Mutating a minibinder against an SGNH/GDSL hydrolase family protein

The target was an SGNH/GDSL hydrolase family protein from Pseudomonadota, or possibly one domain of it: MPMKRVVALLAILAATPAEAVDYRWVVGTGQGSVEASIRNNSGGNFIIFCGSGTDELRSGIILEGVADTAPKQKPLDVQVVVDGKSFPFSVTGGYGPTEARGARFTLQNLAEALLASRAADFTIEYPSLDKSERYSLLNVRDALKEKKGTIVTPCL

The starting minibinder was: SVDEELAPLLRRVRRNPVLLSAKRRFRREKAATDPEFARLRKSDSKKDQLILIRAFLAEEAERAAQ

Predicted structure:
């Protein structure tokens, strides 16, 4: 009887190393606005924006990630939490404009808390979704201070 | 004028969160594959804002017609 050599091919699953991403605040400009933003390692993106002299929204926040799982036409309550203090926003379709006075004060107070924090990170809570996102504070002072010519602070 | 053409288009998009989200996606995807849209995305000029928003709305109209 011929002996069959069965060579078992061991599929070595090479686990790709988790991508080491240096999550730091960045600033972008264009289309009549300035944005200070931070990404996380779960596909989230939190943006503070200021529209300078355009007919777009003057100031507010943009959320991408967990916010995309909510109905786009319904307001979503969001809590940005810095050093245990909560800053509430109403976000629809990923956009939380802050043109009303109370919402503008909340954005200004959030920016002050972000600038004053010595923590490594902050969170965004989605109470109605029972979800949370975590974001780095790395480079936040450079992104929000006007020293680099960002106009996010002047809107605030 | 450019201001007169741009302002109503910006207001139309601004009033609709679905259009706002779609325009942001459009800018990102077009800029990734078309150097002219990469330039437009970074421009603050009102003429370039008008070019971009018109291109976006034209694509939205074609999609809605399918």
């Amino acid at each position: 009887m011929p002996m069959k050599r069965v060579v078992a091919l061991l599929a070595i699953l090479a686990a790709t190393p988790a991508e080491a991403v240096d999550y730091r605040w960045v600033v972008g400009t264009g289309q009549g606005s300035v944005e200070a933003s931070i990404r996380n390692n779960s596909g989230g993106n939190f943006i503070i924006f200021c529209g300078s002299g355009t007919d777009e929204l003057r100031s507010g926040i943009i959320l991408e990630g967990v916010a995309d799982t909510a109905p786009k036409q319904k307001p979503l309550d969001v809590q940005v939490v810095v050093d245990g203090k909560s800053f509430p926003f109403s976000v629809t379709g990923g956009y939380g404009p802050t043109e009303a006075r109370g919402a503008r004060f909340t954005l200004q107070n959030l920016a002050e808390a972000l600038l004053a924090s010595r923590a490594a990170d902050f969170t965004i809570e989605y109470p109605s979704l029972d979800k949370s996102e975590r974001y780095s504070l790395l480079n936040v002072r450079d992104a929000l201070k006007e020293k680099k010519g960002t106009i996010v602070t002047p809107c605030l | 004028s450019v201001d007169e053409e741009l302002a109503p288009l910006l207001r139309r998009v601004r009033r609709n969160p679905v259009l706002l989200s779609a325009k942001r996606r459009f800018r990102r995807e077009k800029a990734a594959t078309d150097p002219e849209f990469a330039r437009l995305r970074k421009s603050d000029s009102k003429k370039d804002q008008l070019i971009l928003i018109r291109a976006f709305l034209a694509e939205e109209a074609e999609r809605a017609a399918q």

All structures and outcomes here came from computational prediction, not from measurement.

The first step checked V18Q in silico, and it looked like a large downgrade. V18, in the binder's second helix, had rested against the target's Q73. With glutamine there, the binder could not be placed reliably on the target, perhaps because a longer, polar side chain suited that spot less well than compact, nonpolar valine.

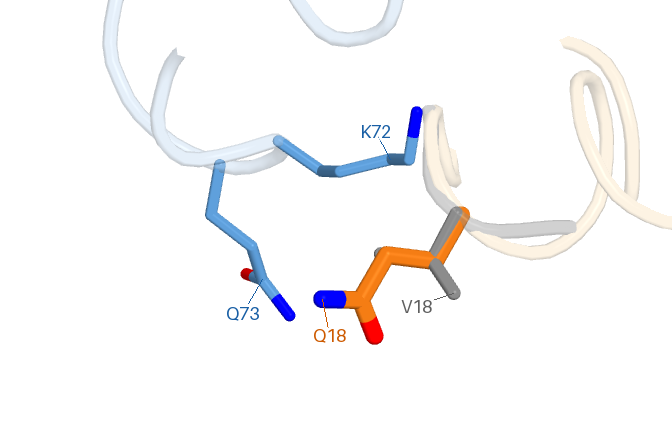
V18Q overlaid on the earlier pose near target K72 and Q73, with the old side chain in gray, the new one in orange and target residues in blue. Only one of the repeated predictions is pictured each time, with dashes for its possible hydrogen bonds; only those that persist from model to model count as bonds in the text.

The model suggested that R41L left affinity far lower than in the starting design. R41, in the binder's third helix, had only grazed the target's T29, G30 and Q31, yet the leucine variant had no dependable binding arrangement. Such light contacts did not explain the loss, though the missing positive charge may have mattered.

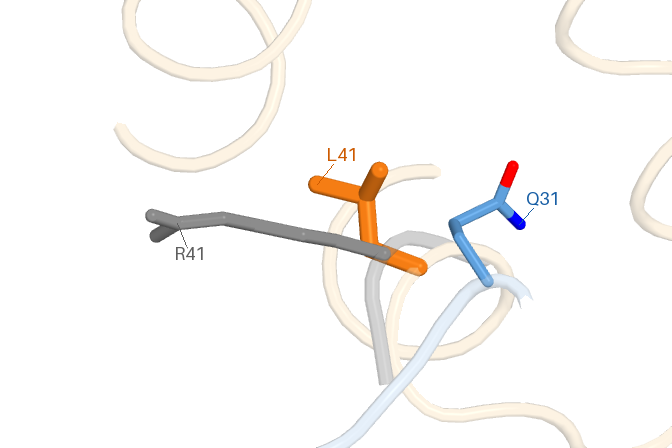
R41L overlaid on the earlier pose, beside target Q31.

The binder bearing D44S was predicted to engage the target much less tightly than the starting design. From a binder loop, D44 had packed against the target's G30 and hydrogen-bonded to the backbone of G30, Q31 and G32. A carboxylate can accept several hydrogen bonds at once, a job that short, neutral serine probably could not take over. No convincing complex emerged.

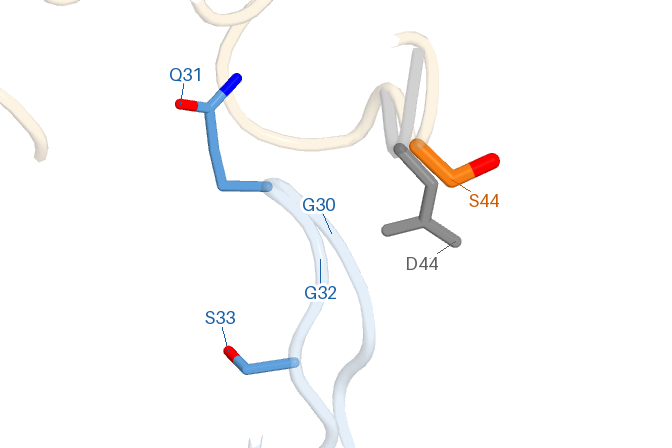
D44S overlaid on the earlier pose, with target G30, Q31, G32 and S33.

Tested computationally, R24N came out as a major setback. In the second helix, R24 had formed salt bridges with the target's E35 and E64 and leaned on its I62, all strand residues. Asparagine has neither the charge nor the reach to bridge those acids, a likely reason the binder's position became uncertain.

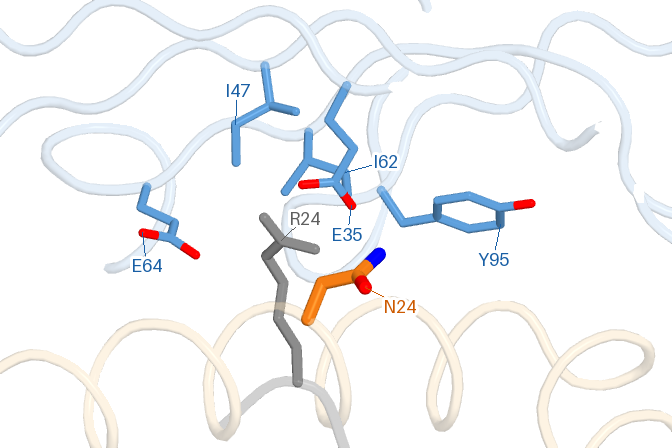
R24N with target E35, I47, I62, E64 and Y95.

According to the model, K23H lowered affinity sharply. K23, also in the second helix, had made no consistent contact with the target, so the contacts offered no explanation for why the histidine variant could not be placed with confidence. The starting sequence remained the best design so far.

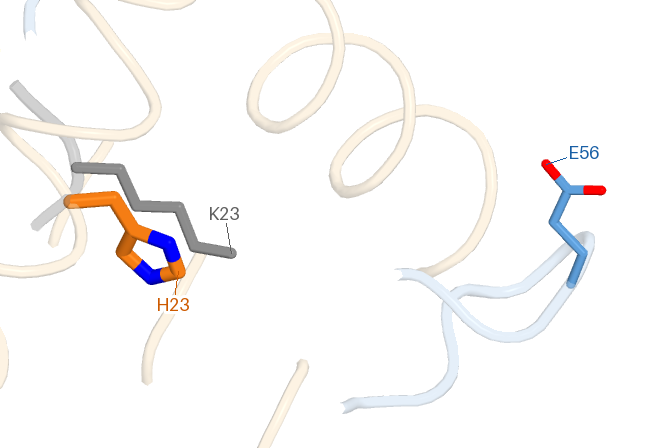
K23H with target E56.

With L52F, the binder was expected to hold the target more tightly than before. Leucine and phenylalanine both packed against the target's Q31 from the fourth helix, and the flat ring may have offered the glutamine a broader surface. Elsewhere in the binder, R27 gained a hydrogen bond to Q31 while the backbone of L40 lost one. The L52F variant became the best design so far, and the following steps built on it.

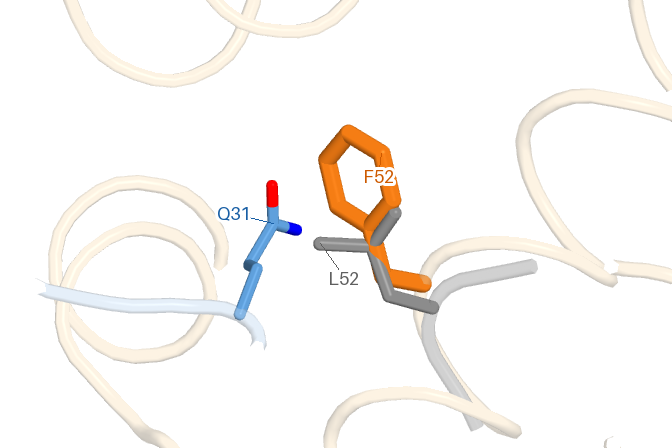
L52F beside target Q31.

An in silico check of S21T showed a large downgrade from the L52F design. S21, in the second helix, had brushed the target's K72, G93 and Y95. Threonine made a hydrogen bond to the G93 backbone, so the contacts alone did not account for the drop. Its extra methyl group may have been awkward to fit, or its branching may have suited the helix poorly.

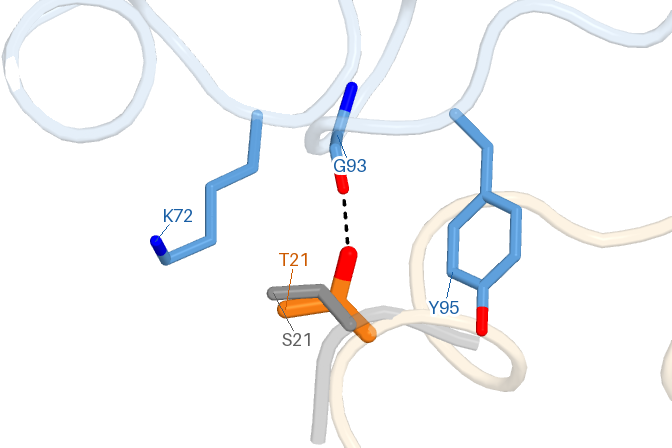
S21T with target K72, G93 and Y95.

The prediction for R27S put affinity far below that of the best design so far. From the second helix, R27 had made a salt bridge with the target's E35 as well as its hydrogen bond to Q31. Serine kept no lasting contact with the target. The binder's L40 regained its backbone hydrogen bond to Q31, but that apparently could not replace a long, charged side chain.

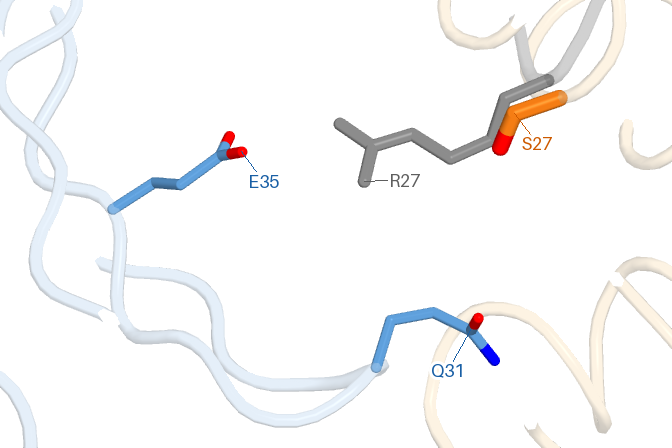
R27S with target Q31 and E35.

The binder carrying R27W was modelled as binding less tightly than the best design so far. Tryptophan also gave up the salt bridge and the hydrogen bond, and the L40 backbone bond again returned. Unlike serine, however, it packed against the target's Q31, which may be why this loss was less severe.

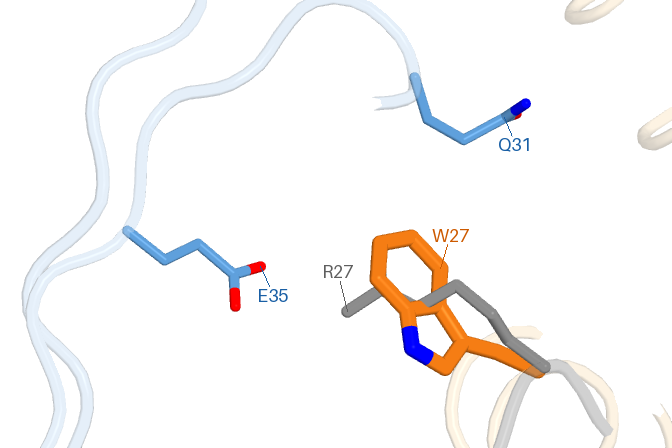
R27W with target Q31 and E35.

Checked by computation, R24K looked like a steep downgrade. In the L52F design, R24 had bridged the target's E35 and E64 while lying against its I62 and Y95. Lysine preserved the charge, but the variant yielded no trustworthy complex. Together with R24N, this suggested that the site needed arginine's broad, flat guanidinium group, which can share hydrogen bonds between two acids.

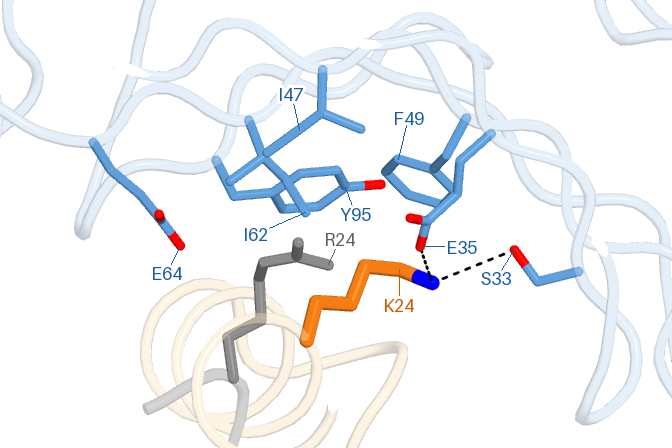
R24K with target S33, E35, I47, F49, I62, E64 and Y95.

The model indicated that R14V left affinity much lower than before. R14, in the first helix, had lain against E56 in an acidic loop of the target, and with valine the binding mode was unresolved. A short, uncharged residue probably lost both the reach to that loop and the attraction to it.

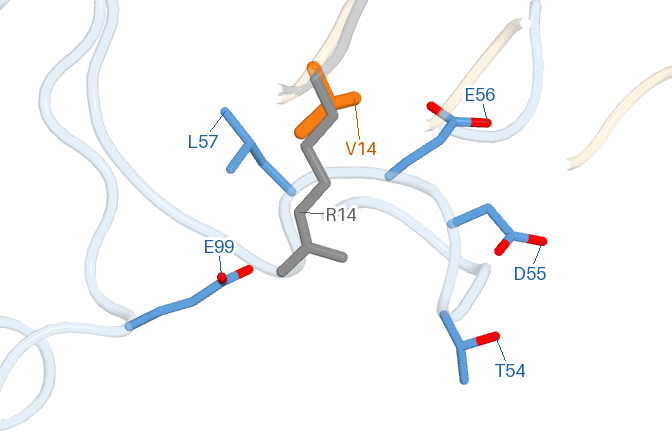
R14V overlaid on the earlier pose, with target T54, D55, E56, L57 and E99.

The K42H binder was predicted to engage the target about as tightly as the best design so far. Lysine and histidine alike only skimmed the target's T29 and G30 from the third helix, consistent with a peripheral position. The hydrogen bond from binder R27 to target Q31 disappeared at no evident cost. The mutation was not kept.

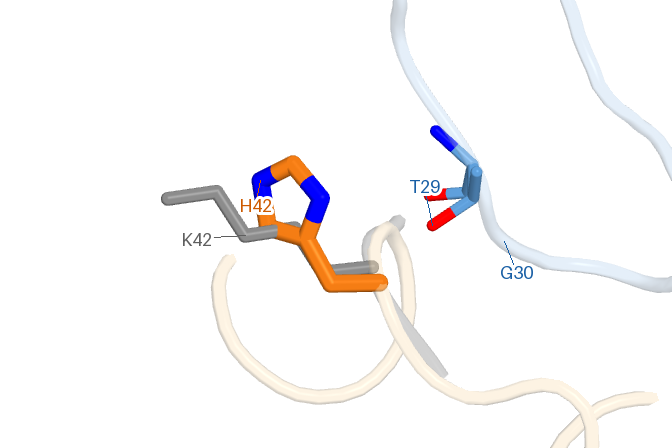
K42H beside target T29 and G30.

In silico, D44E was a large step down. The binder's loop aspartate had sat against the target's G30 and hydrogen-bonded to the backbone of Q31 and G32. Glutamate carried the same charge, yet the binder found no reliable placement. Since serine had also fared badly, the site seemed to need a carboxylate held at just the distance aspartate provides.

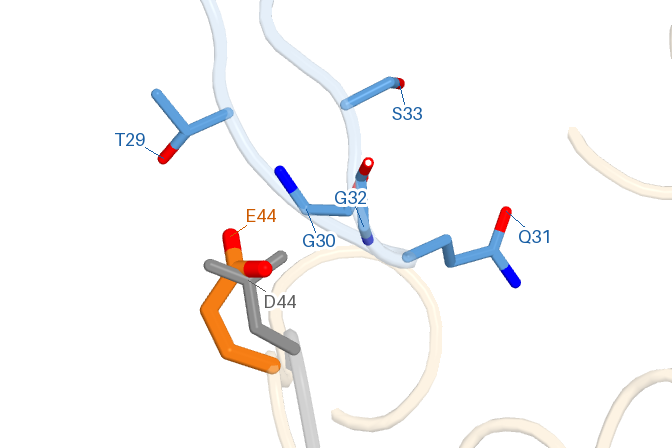
D44E overlaid on the earlier pose, with target T29, G30, Q31, G32 and S33.

The model suggested that R28K left affinity roughly where it was. Lysine maintained the salt bridge from the second helix to the target's E64, although it sat near the target's similarly charged R39. A hydrogen bond to target Q31 also switched from binder R27 to the L40 backbone. Here, unlike at position 24, either positive residue appeared to serve, and the design retained R28.

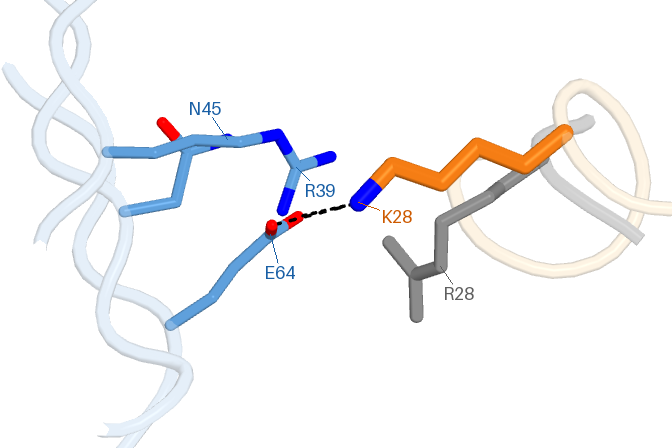
R28K with target R39, N45 and E64.

The binder bearing R41D was expected to grip the target far less tightly than the best design so far. R41 had lightly touched the target's T29, G30, Q31 and E35, whereas aspartate grazed only G30 and Q31. Binder K23 gained a hydrogen bond to Q31, but R27 traded its own for packing, and D44 lost both its packing against G30 and its bond to the Q31 backbone. With R41L also unfavorable, a positive charge near the target's E35 seemed important, and reversing it may have unsettled the neighboring binder loop too.

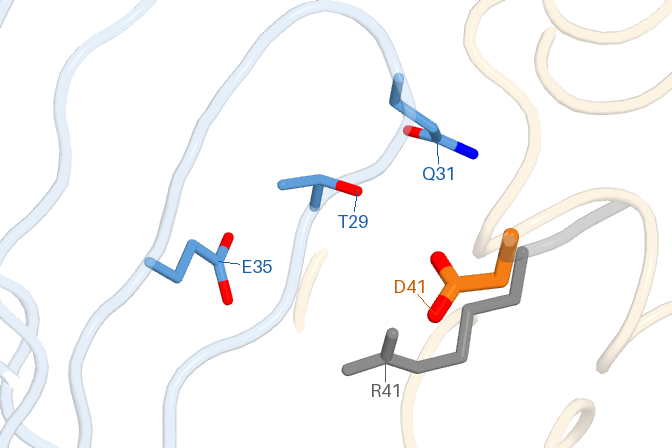
R41D with target T29, Q31 and E35.

A computational check of Q49R pointed to an upgrade over the L52F design. Q49, in the fourth helix, had packed against the target's Q31. Arginine preserved that packing and added a salt bridge to the target's E56, so its length and charge plausibly let it serve two target loops at once. The mutation was kept.

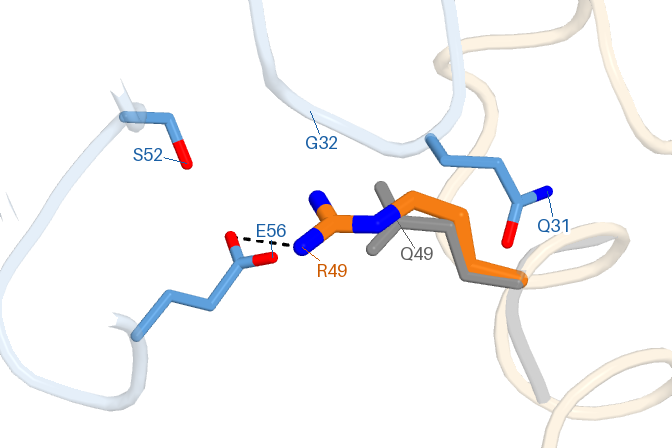
Q49R with target Q31, G32, S52 and E56.

The best design overall was L52F+Q49R, which had a confidently modelled interface and was predicted to bind far better than the start. Its sequence was: SVDEELAPLLRRVRRNPVLLSAKRRFRREKAATDPEFARLRKSDSKKDRLIFIRAFLAEEAERAAQ

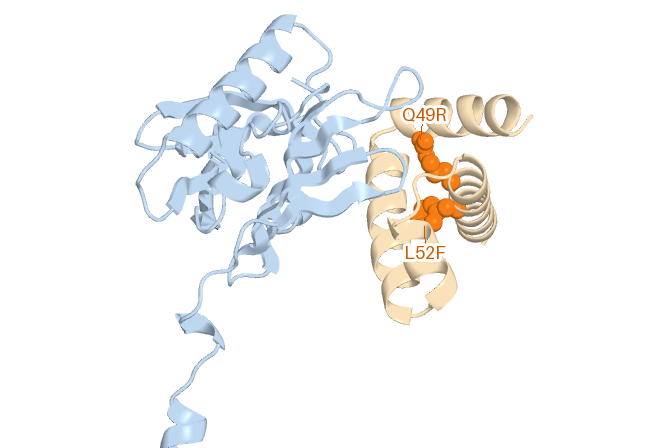
The final complex, with the target in pale blue, the binder in pale orange and the side chains changed by L52F+Q49R as orange spheres.

Taken together, the predictions favored a binder that met this target's acidic residues with long, positive side chains. They preferred arginine at binder position 24 for target E35 and E64, at 27 and 41 for E35, at 49 for E56, and at 14, which in the final complex lay against E56 and L57 and paired with E99. Position 28 accepted arginine or lysine opposite E64. Binder R11 paired with target D55, while L10, P17 and L20 supplied packing, though none of these four was varied.

Around the target's Q31, the predictions favored aspartate at binder position 44 to hold the backbone and phenylalanine at 52 for packing. In the second helix, they preferred the compact V18 and S21, along with K23 for reasons that stayed unclear. They argued against removing or reversing the arginine charges, and against trusting a swap because it looked conservative: R24K, D44E and S21T each carried a large predicted cost.